Changes to an antibody Fv against the Spo0A C-terminal domain

The target is a sporulation initiation factor Spo0A C-terminal domain-containing protein from a Clostridiaceae bacterium.

Target sequence: METRNREGLILIYACEFGLSLYKGTKYIRLILKHYMENGDFESAAGCKRAVSAAAKEAGIDTGNLKRGVLYSLRKNWAYGSAAAWKHYTGWEGAELPDKDAAIRLLCENYPAFEEKYTNGARIPSPWG

Starting Fv and first reference, numbered sequentially along each chain: VH: QVQLVQSGAEVKKPGSSVKVSCKASGGTLYNPIISWVRQAPGQGLEWMGSIVLTNGIANYAQKFQGRVTITADESTSTAYMELSSLRSEDTAVYYCARLLGEILTHWGQGTLVTVSS VL: DIQMTQSPSSVSASVGDRVTITCRASQGIDEMLNWYQQKPGKAPKLLIYAVEFLHSGVPSRFSGSGSGTDFTLTISSLQPEDFATYYCQQGYSEITFGQGTKVEIK

Predicted structure:
Amino acid sequence: METRNREGLILIYACEFGLSLYKGTKYIRLILKHYMENGDFESAAGCKRAVSAAAKEAGIDTGNLKRGVLYSLRKNWAYGSAAAWKHYTGWEGAELPDKDAAIRLLCENYPAFEEKYTNGARIPSPWG
Amino acid sequence: QVQLVQSGAEVKKPGSSVKVSCKASGGTLYNPIISWVRQAPGQGLEWMGSIVLTNGIANYAQKFQGRVTITADESTSTAYMELSSLRSEDTAVYYCARLLGEILTHWGQGTLVTVSS
Amino acid sequence: DIQMTQSPSSVSASVGDRVTITCRASQGIDEMLNWYQQKPGKAPKLLIYAVEFLHSGVPSRFSGSGSGTDFTLTISSLQPEDFATYYCQQGYSEITFGQGTKVEIK
């Protein structure tokens, strides 16, 4: 997949979880970009490397990067994103997953989202 | 594939109110925020407000604060927009649209509301 | 409230022409700029989101660019189905639209 097409798909995916173009949501887009570029899909190790690479690109430490992402995710959970979390990740908890688990679930489930979109399968947000 | 289907056209007298419905069908919205946008004849687009279907929290454009009420019925996946104290300049097509990350991705067919004596 | 000013208000063009539409925001809106196409009697439909990303099914002759306050929609080779009105929209604050640019057959 071309890098520009992937960036657009990552944006749509993030928006499905109630993330928006608020400043904090740019970091999850960087994390997902690096997750897909590094090619190692053992979820724990790949996700950790993606977080580190995203933090380096953004010029901030990993703690601040994670904090920004989680603030945005928690804000949007109150506005009904739980259904998206169940659908895309299988998460059924009454609250947002704990910080590292939330980021890990987003990383782990993005490749399946991308595969369905690029193979012409219908993705609920894009109309076919 | 989700479709947004709106209620039919209405003719109203000045001073009255109108309530337009917007039902999501043909699929499930996993982040269900519905916006309302109107368009007067020959004019541009004007955002009125939005609502989260699952919890009923609404936001309103400052221009319409106090005259518009946006509500939701989660059980039927339906949003409603009610505009009060109608004037002739409220004659417009009223659209609902899905709001996803400040992007209006899916639009209803529109509902013409005509305000005349 | 962020004002979005489109230019030109209308353009007469022939099939095959390159058409450029600009949109200026009254303050910086980052990349929170979307474009919509609307044909007479129809609802608007999403064309480009976040400045540059084509919505699914949009032909590659459409492109978007810009940053900060100045944004451009380009149709590289106008087709008969492209005669429509185009709107920009910002999502940085309370959603506002440009006034529209009508692309007409010459």

Every structure and binding effect described here was computed, not measured.

The first candidate, VH Y30K/VL F53W, was predicted to bind far worse. In the reference, VH Tyr30 in CDR-H1 rested on the target's helical Ala83, Ala84 and His87, and VL Phe53 in CDR-L2 lay along its Arg4, Glu7, Gly8 and Leu11. Lysine lacks a ring and tryptophan needs more room, but the complex could not be modelled reliably, so the cause remained open.

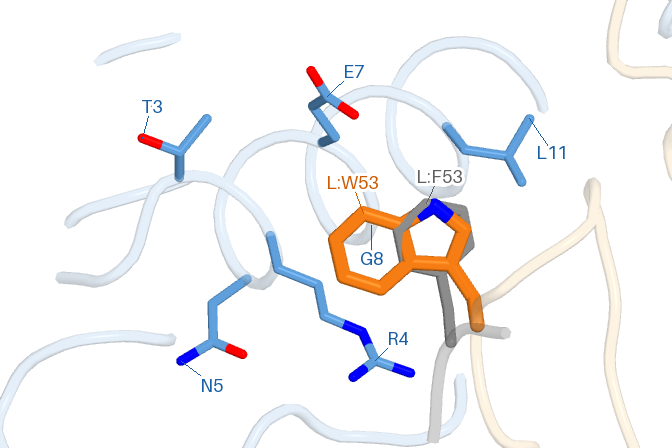
VL F53W near target Arg4, Glu7, Gly8 and Leu11, with the old side chain gray, the new one orange and target residues blue. Throughout, dashed lines are the polar contacts of just the one model drawn; the text counts only contacts that most of the models share.

VH R98N with VL Y49R/A50I was also predicted to bind far worse. VH Arg98 in CDR-H3 had formed a salt bridge with target Glu16. Framework VL Tyr49 had covered target Gly8, Leu11 and Ile12 and hydrogen-bonded to the Gly8 backbone, while VL Ala50 grazed Leu11. No dependable placement emerged; a charge against this nonpolar helix face may have contributed.

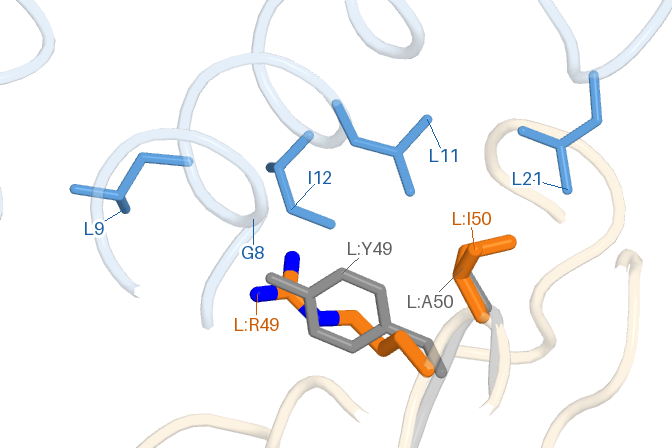
VL Y49R/A50I laid onto the reference pose, near target Gly8, Leu11 and Ile12.

For VH L100T/I103Y with VL H55Y, predicted binding was much worse. In CDR-H3, VH Leu100 had sat against target Cys15 and Glu16, and VH Ile103 had brushed Ile12. VL His55 in CDR-L2 had only just reached target Trp127. The new arrangement was too uncertain to separate lost hydrophobic surface from added bulk.

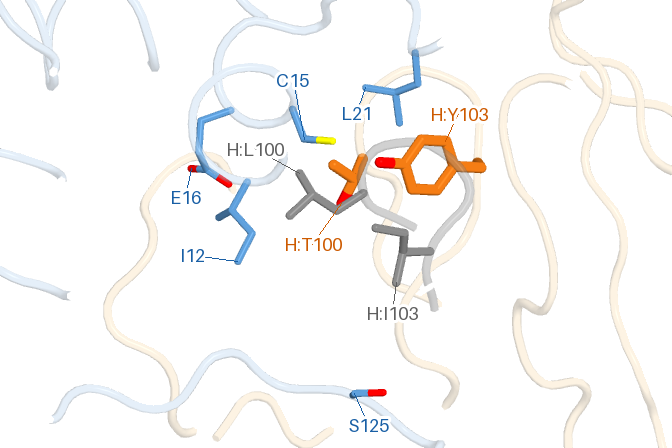
VH L100T/I103Y near target Ile12, Cys15, Glu16 and Leu21.

VH I103M/VL M32I was predicted to bind better and became the reference. VH Met103 settled against target Ile12, Cys15 and Leu21, suggesting that a flexible, unbranched chain reached this hydrophobic patch more easily than isoleucine. In CDR-L1, VL Ile32 kept methionine's contact with target Tyr22 but lost Leu21. The unchanged VL Ser56 also engaged target Arg122 and Ile123. Neither change was tested alone.

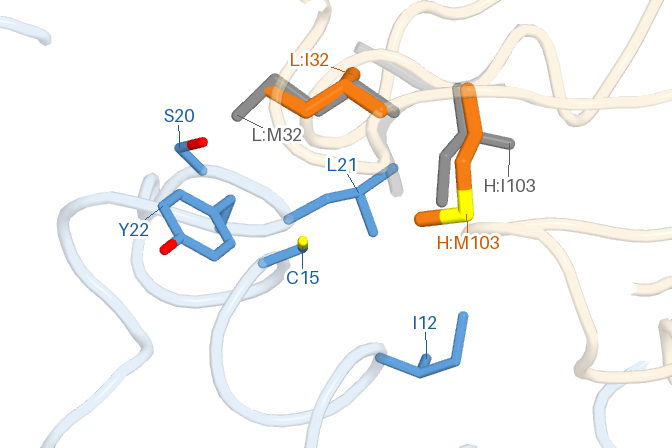
VH I103M/VL M32I with target Ile12, Cys15, Leu21 and Tyr22.

Predicted binding was far worse with VH L100D/VL D30K. VL Asp30 in CDR-L1 had leaned on target Tyr22. Aspartate at VH 100 would put a negative charge beside target Glu16, a plausible source of repulsion, though there was no trustworthy model to check.

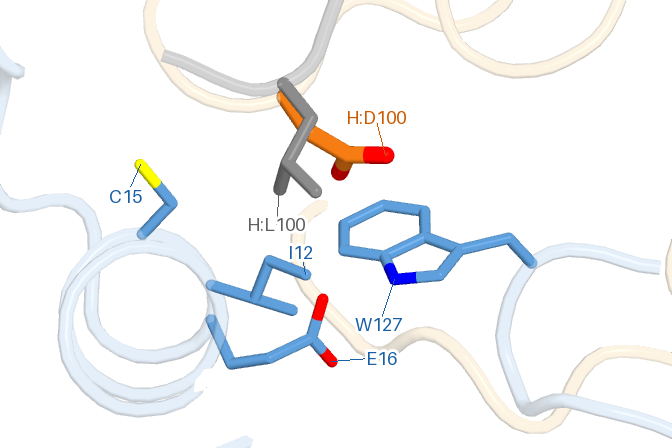
VH L100D near target Cys15 and Glu16.

The candidate VH R98K/G101Q with VL S56A was predicted to bind much worse, and its position on the target was unresolved. Lysine kept the charge of VH Arg98 with less reach. Glutamine added bulk where VH Gly101 in CDR-H3 had skimmed target Cys15 and Leu19. Alanine removed the hydroxyl through which VL Ser56, in CDR-L2, had bonded to the target's Ile123 backbone.

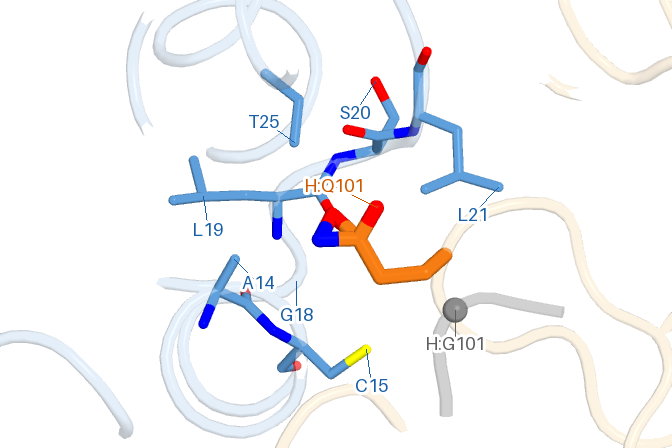
VH G101Q among target Cys15, Gly18, Leu19 and Ser20.

VL F53E/S56D was predicted to bind worse. VL Glu53 left the helix face for a salt bridge with target Arg29. VL Asp56 gave up Ile123 to pair with target Arg4, hydrogen-bond to Ser125 and touch Trp127. The Fv shifted, separating VH Leu100 from target Glu16. The new charge pairs apparently did not make up for the lost fit.

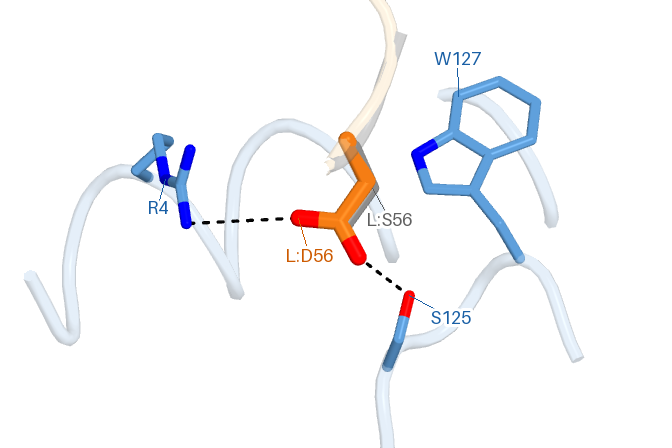
VL S56D with target Arg4, Ser125 and Trp127, the old binder laid onto the new pose.

With VH Y30H/L100V and VL F53S, the Fv was predicted to bind far worse. All three side chains shrank, at sites that had met target Ala83, Ala84 and His87, Cys15 and Glu16, and the Gly8 helix face, respectively. Lost nonpolar coverage was a possible cause, but the docking was too doubtful to tell.

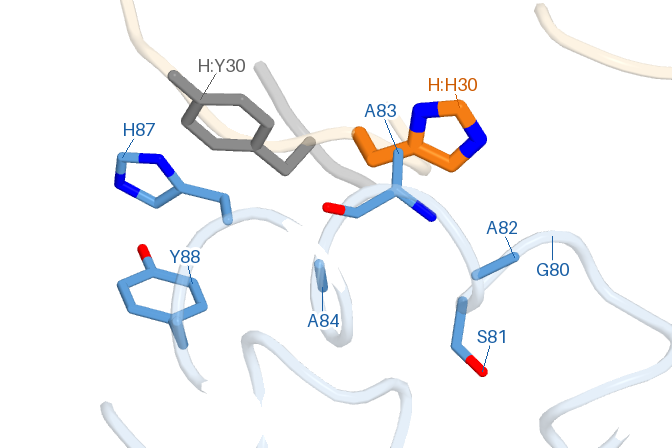
VH Y30H laid onto the reference pose, near target Ala83, Ala84 and His87.

VH Y30F/L100S with VL Y49F gave worse predicted binding. VH Phe30 still touched target Ala84 and His87 and reached Tyr88 and Pro126, but lost tyrosine's hydrogen bond to His87. VL Phe49 kept its nonpolar contacts without the bond to target Gly8. VH Ser100 traded leucine's packing for a hydrogen bond to target Glu16, and the Fv shifted. The tyrosine hydroxyls, the leucine or both may have mattered.

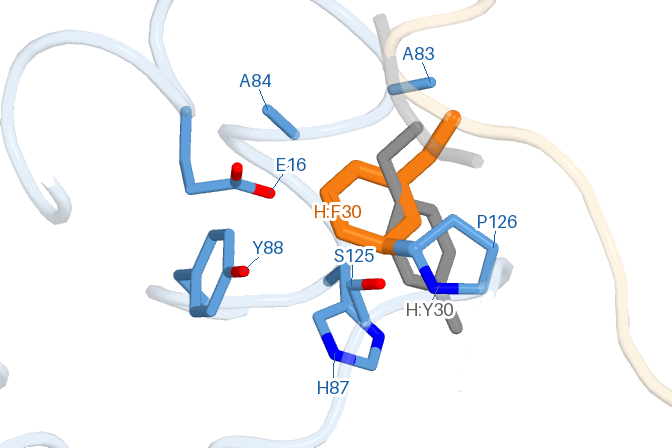
VH Y30F with target Ala84, His87, Tyr88 and Pro126.

VH Y30I/L100V with VL S56K was likewise predicted to bind worse. The two aliphatic replacements touched the same target residues as before, although VH Ile30 could not hydrogen-bond to His87. VL Lys56 moved to target Tyr117, abandoning serine's bonds to Ile123 and Ser125. These lost hydrogen bonds offered a plausible explanation.

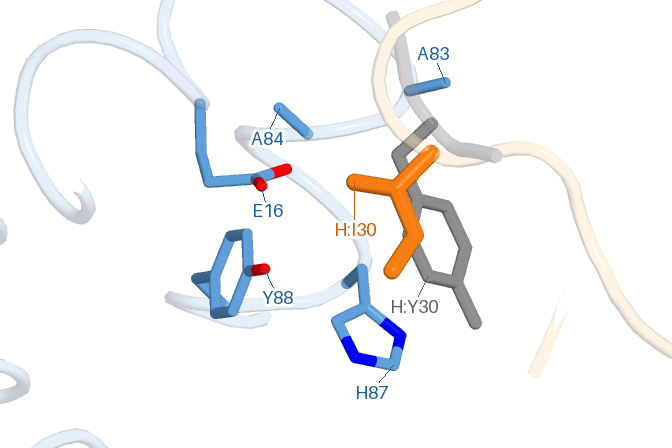
VH Y30I beside target Ala83, Ala84 and His87.

VL I32A/H55W/Y92G was predicted to bind better and was carried forward as the reference. Where histidine had touched target Ser125, VL Trp55 spanned Ile12 and Ile123, hydrophobic partners suited to its broad ring. VL Ala32 exchanged target Tyr22 for Leu21, and VL 92 in CDR-L3 made no lasting contact before or after. VL Glu31 gained a salt bridge to target Arg29, while VH Met103 lost Ile12. Tryptophan was a likely contributor, but was not tested separately.

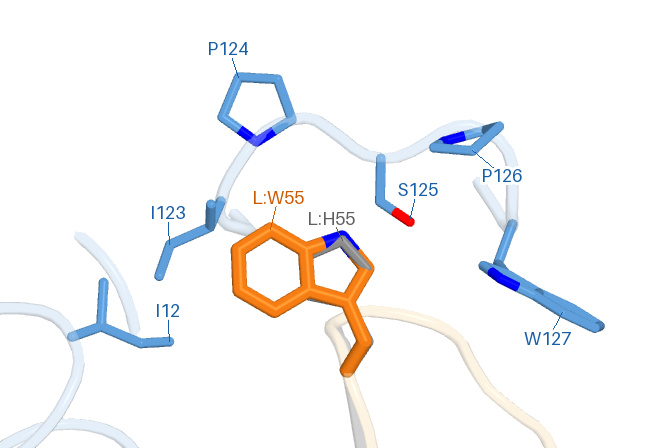
VL H55W with target Ile12, Ile123 and Ser125.

Binding was predicted to be far worse for VH Y30M/VL Y49L. VH Met30 stayed near target Ala84 and His87 but lost the hydrogen bonds to both. VL Leu49 lost target Ile12 and the bond to Gly8, and the VL salt bridges to target Arg4 and Arg29 disappeared. Hydrophobicity alone seemed an inadequate substitute for this pair of tyrosines.

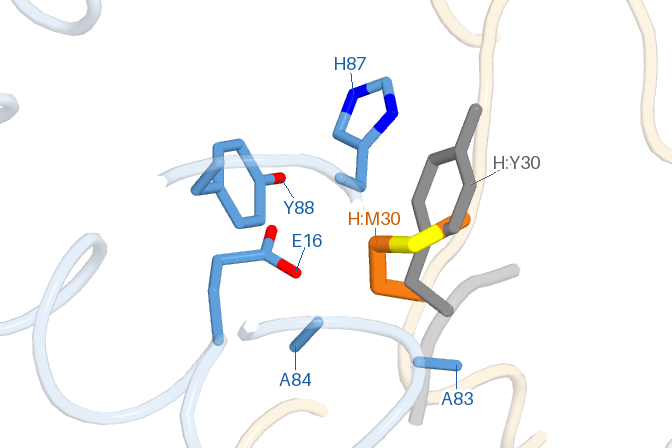
VH Y30M beside target Ala84, His87 and Tyr88.

VH G101Y/VL S56L was predicted to bind much worse. VH Tyr101 lay against target Ser20, displacing VH Glu102 from that contact. VL Leu56 touched target Tyr117 and Ile123 but could not keep serine's bond to the Ile123 backbone. VH Asn55 also lost its bond to target Ala78, so the added bulk may have disturbed the wider fit.

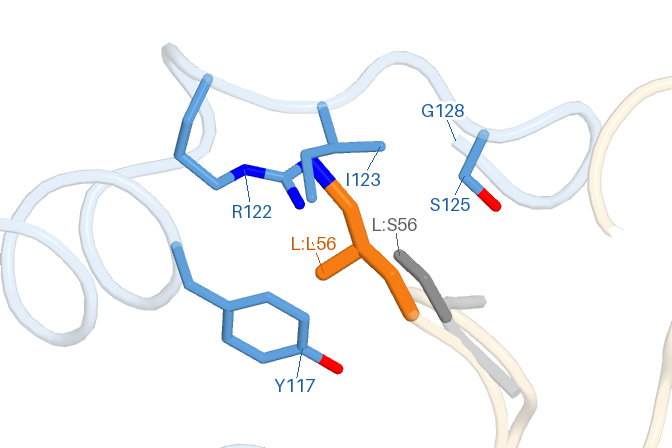
VL S56L with target Tyr117, Ile123 and Ser125.

VH L29F with VL I29V/E94G was predicted to bind better, making it the reference. In CDR-H1, VH Leu29 had had no steady partner, whereas Phe29 nestled against target Ile12, Glu16 and Ile123. Its neighbor VH Thr28 gained target Tyr117 and Pro124. VL Val29 in CDR-L1 only grazed target Tyr22, and VL 94 in CDR-L3 still had no steady contact. The new ring was thus the likeliest source of the gain, which came despite the loss of the salt bridge between VH Arg98 and target Glu16.

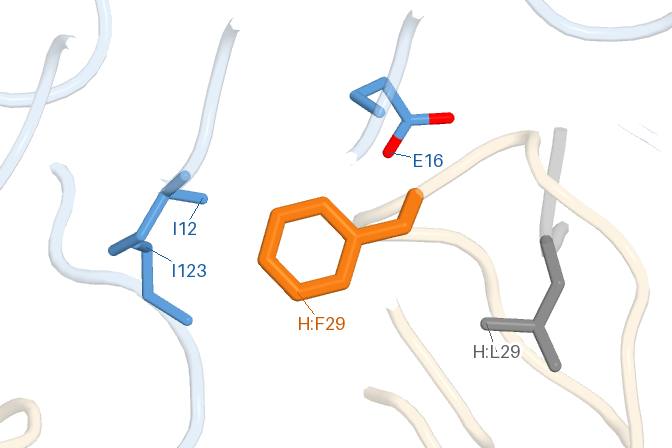
VH L29F with target Ile12, Glu16 and Ile123, the old binder laid onto the new pose.

For VH Y30F/V52R, the prediction was worse binding. VH Phe30 kept target Ala84, His87 and Tyr88 but lost its main-chain bond to Glu16. In CDR-H2, VH Arg52 kept valine's contact with target Tyr79 and added a bond to its backbone. The VH Arg98 salt bridge returned, but VH Thr28 lost target Tyr117 and Pro124, and VH Phe29 lost Ile12, suggesting that the seating of CDR-H1 mattered more.

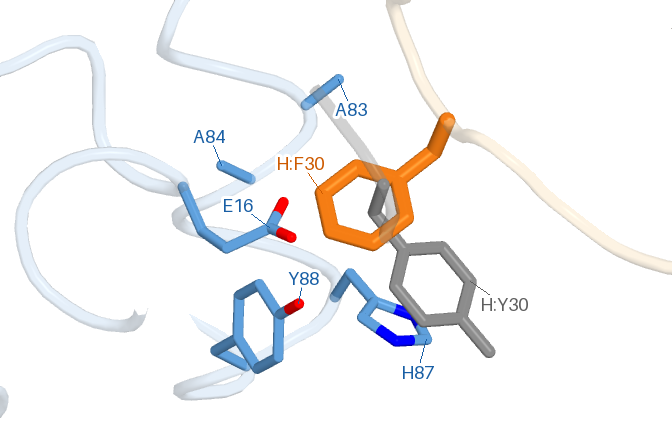
VH Y30F near target Glu16, Ala84, His87 and Tyr88.

VH G101Y with VL E52R/F53W was predicted to bind far worse. VH Tyr101 reached target Gly18, Leu19 and Ser20 and hydrogen-bonded to Asn76, yet the same VH Thr28 and Phe29 contacts were lost again. In CDR-L2, VL Arg52 had no steady partner where glutamate had brushed target Arg4, perhaps through charge repulsion. VL Trp53 kept target Glu7 and Gly8 but lost Arg4 and Leu11, covering less despite its size.

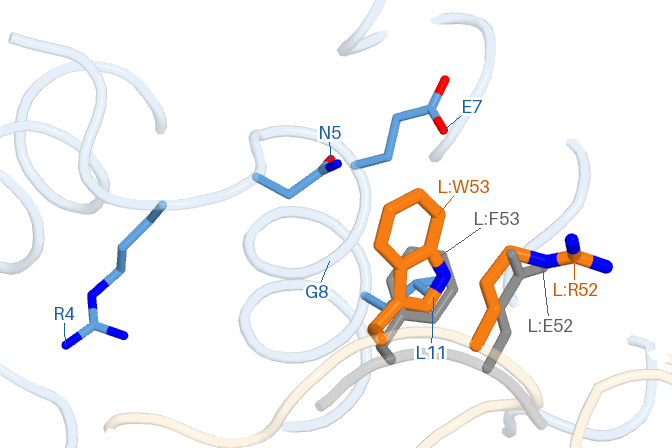
VL E52R/F53W near target Arg4, Glu7, Gly8 and Leu11.

The best design carried VH L29F/I103M and VL I29V/M32A/H55W/Y92G/E94G. It was predicted to bind far better than the starting Fv, with a confidently modelled interface.

Final sequence: VH: QVQLVQSGAEVKKPGSSVKVSCKASGGTFYNPIISWVRQAPGQGLEWMGSIVLTNGIANYAQKFQGRVTITADESTSTAYMELSSLRSEDTAVYYCARLLGEMLTHWGQGTLVTVSS VL: DIQMTQSPSSVSASVGDRVTITCRASQGVDEALNWYQQKPGKAPKLLIYAVEFLWSGVPSRFSGSGSGTDFTLTISSLQPEDFATYYCQQGGSGITFGQGTKVEIK

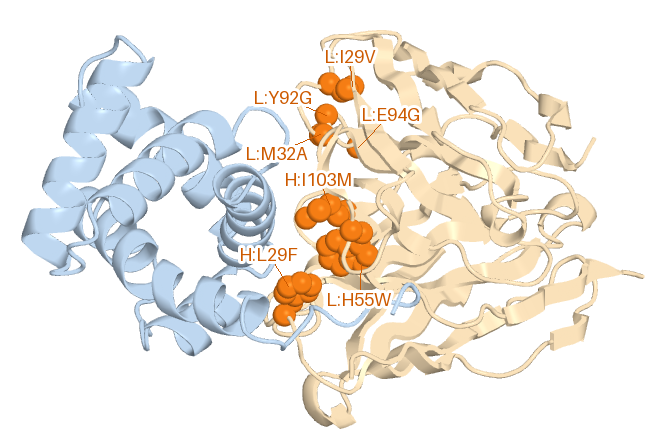
The final complex, with the target pale blue, the binder pale orange and side chains that differ from the start as orange spheres.

Overall, the predictions favored nonpolar coverage of the target's helical Ile12 and Cys15 and its loop residues Leu21 and Ile123. Aromatic rings at VH 29 and VL 55, flexible methionine at VH 103, leucine at VH 100 and small alanine at VL 32 supplied it. They also favored keeping tyrosine at VH 30 against target His87, tyrosine at VL 49 and phenylalanine at VL 53 along the Gly8 helix face, and serine at VL 56 for its bond to the Ile123 backbone. Candidates with bulk at VH 101, polar residues at VH 100 or new charges at VL 49, 53 or 56 fared worse, and added salt bridges did not rescue lost packing. Because changes always came in groups, these preferences for single positions remain inferences.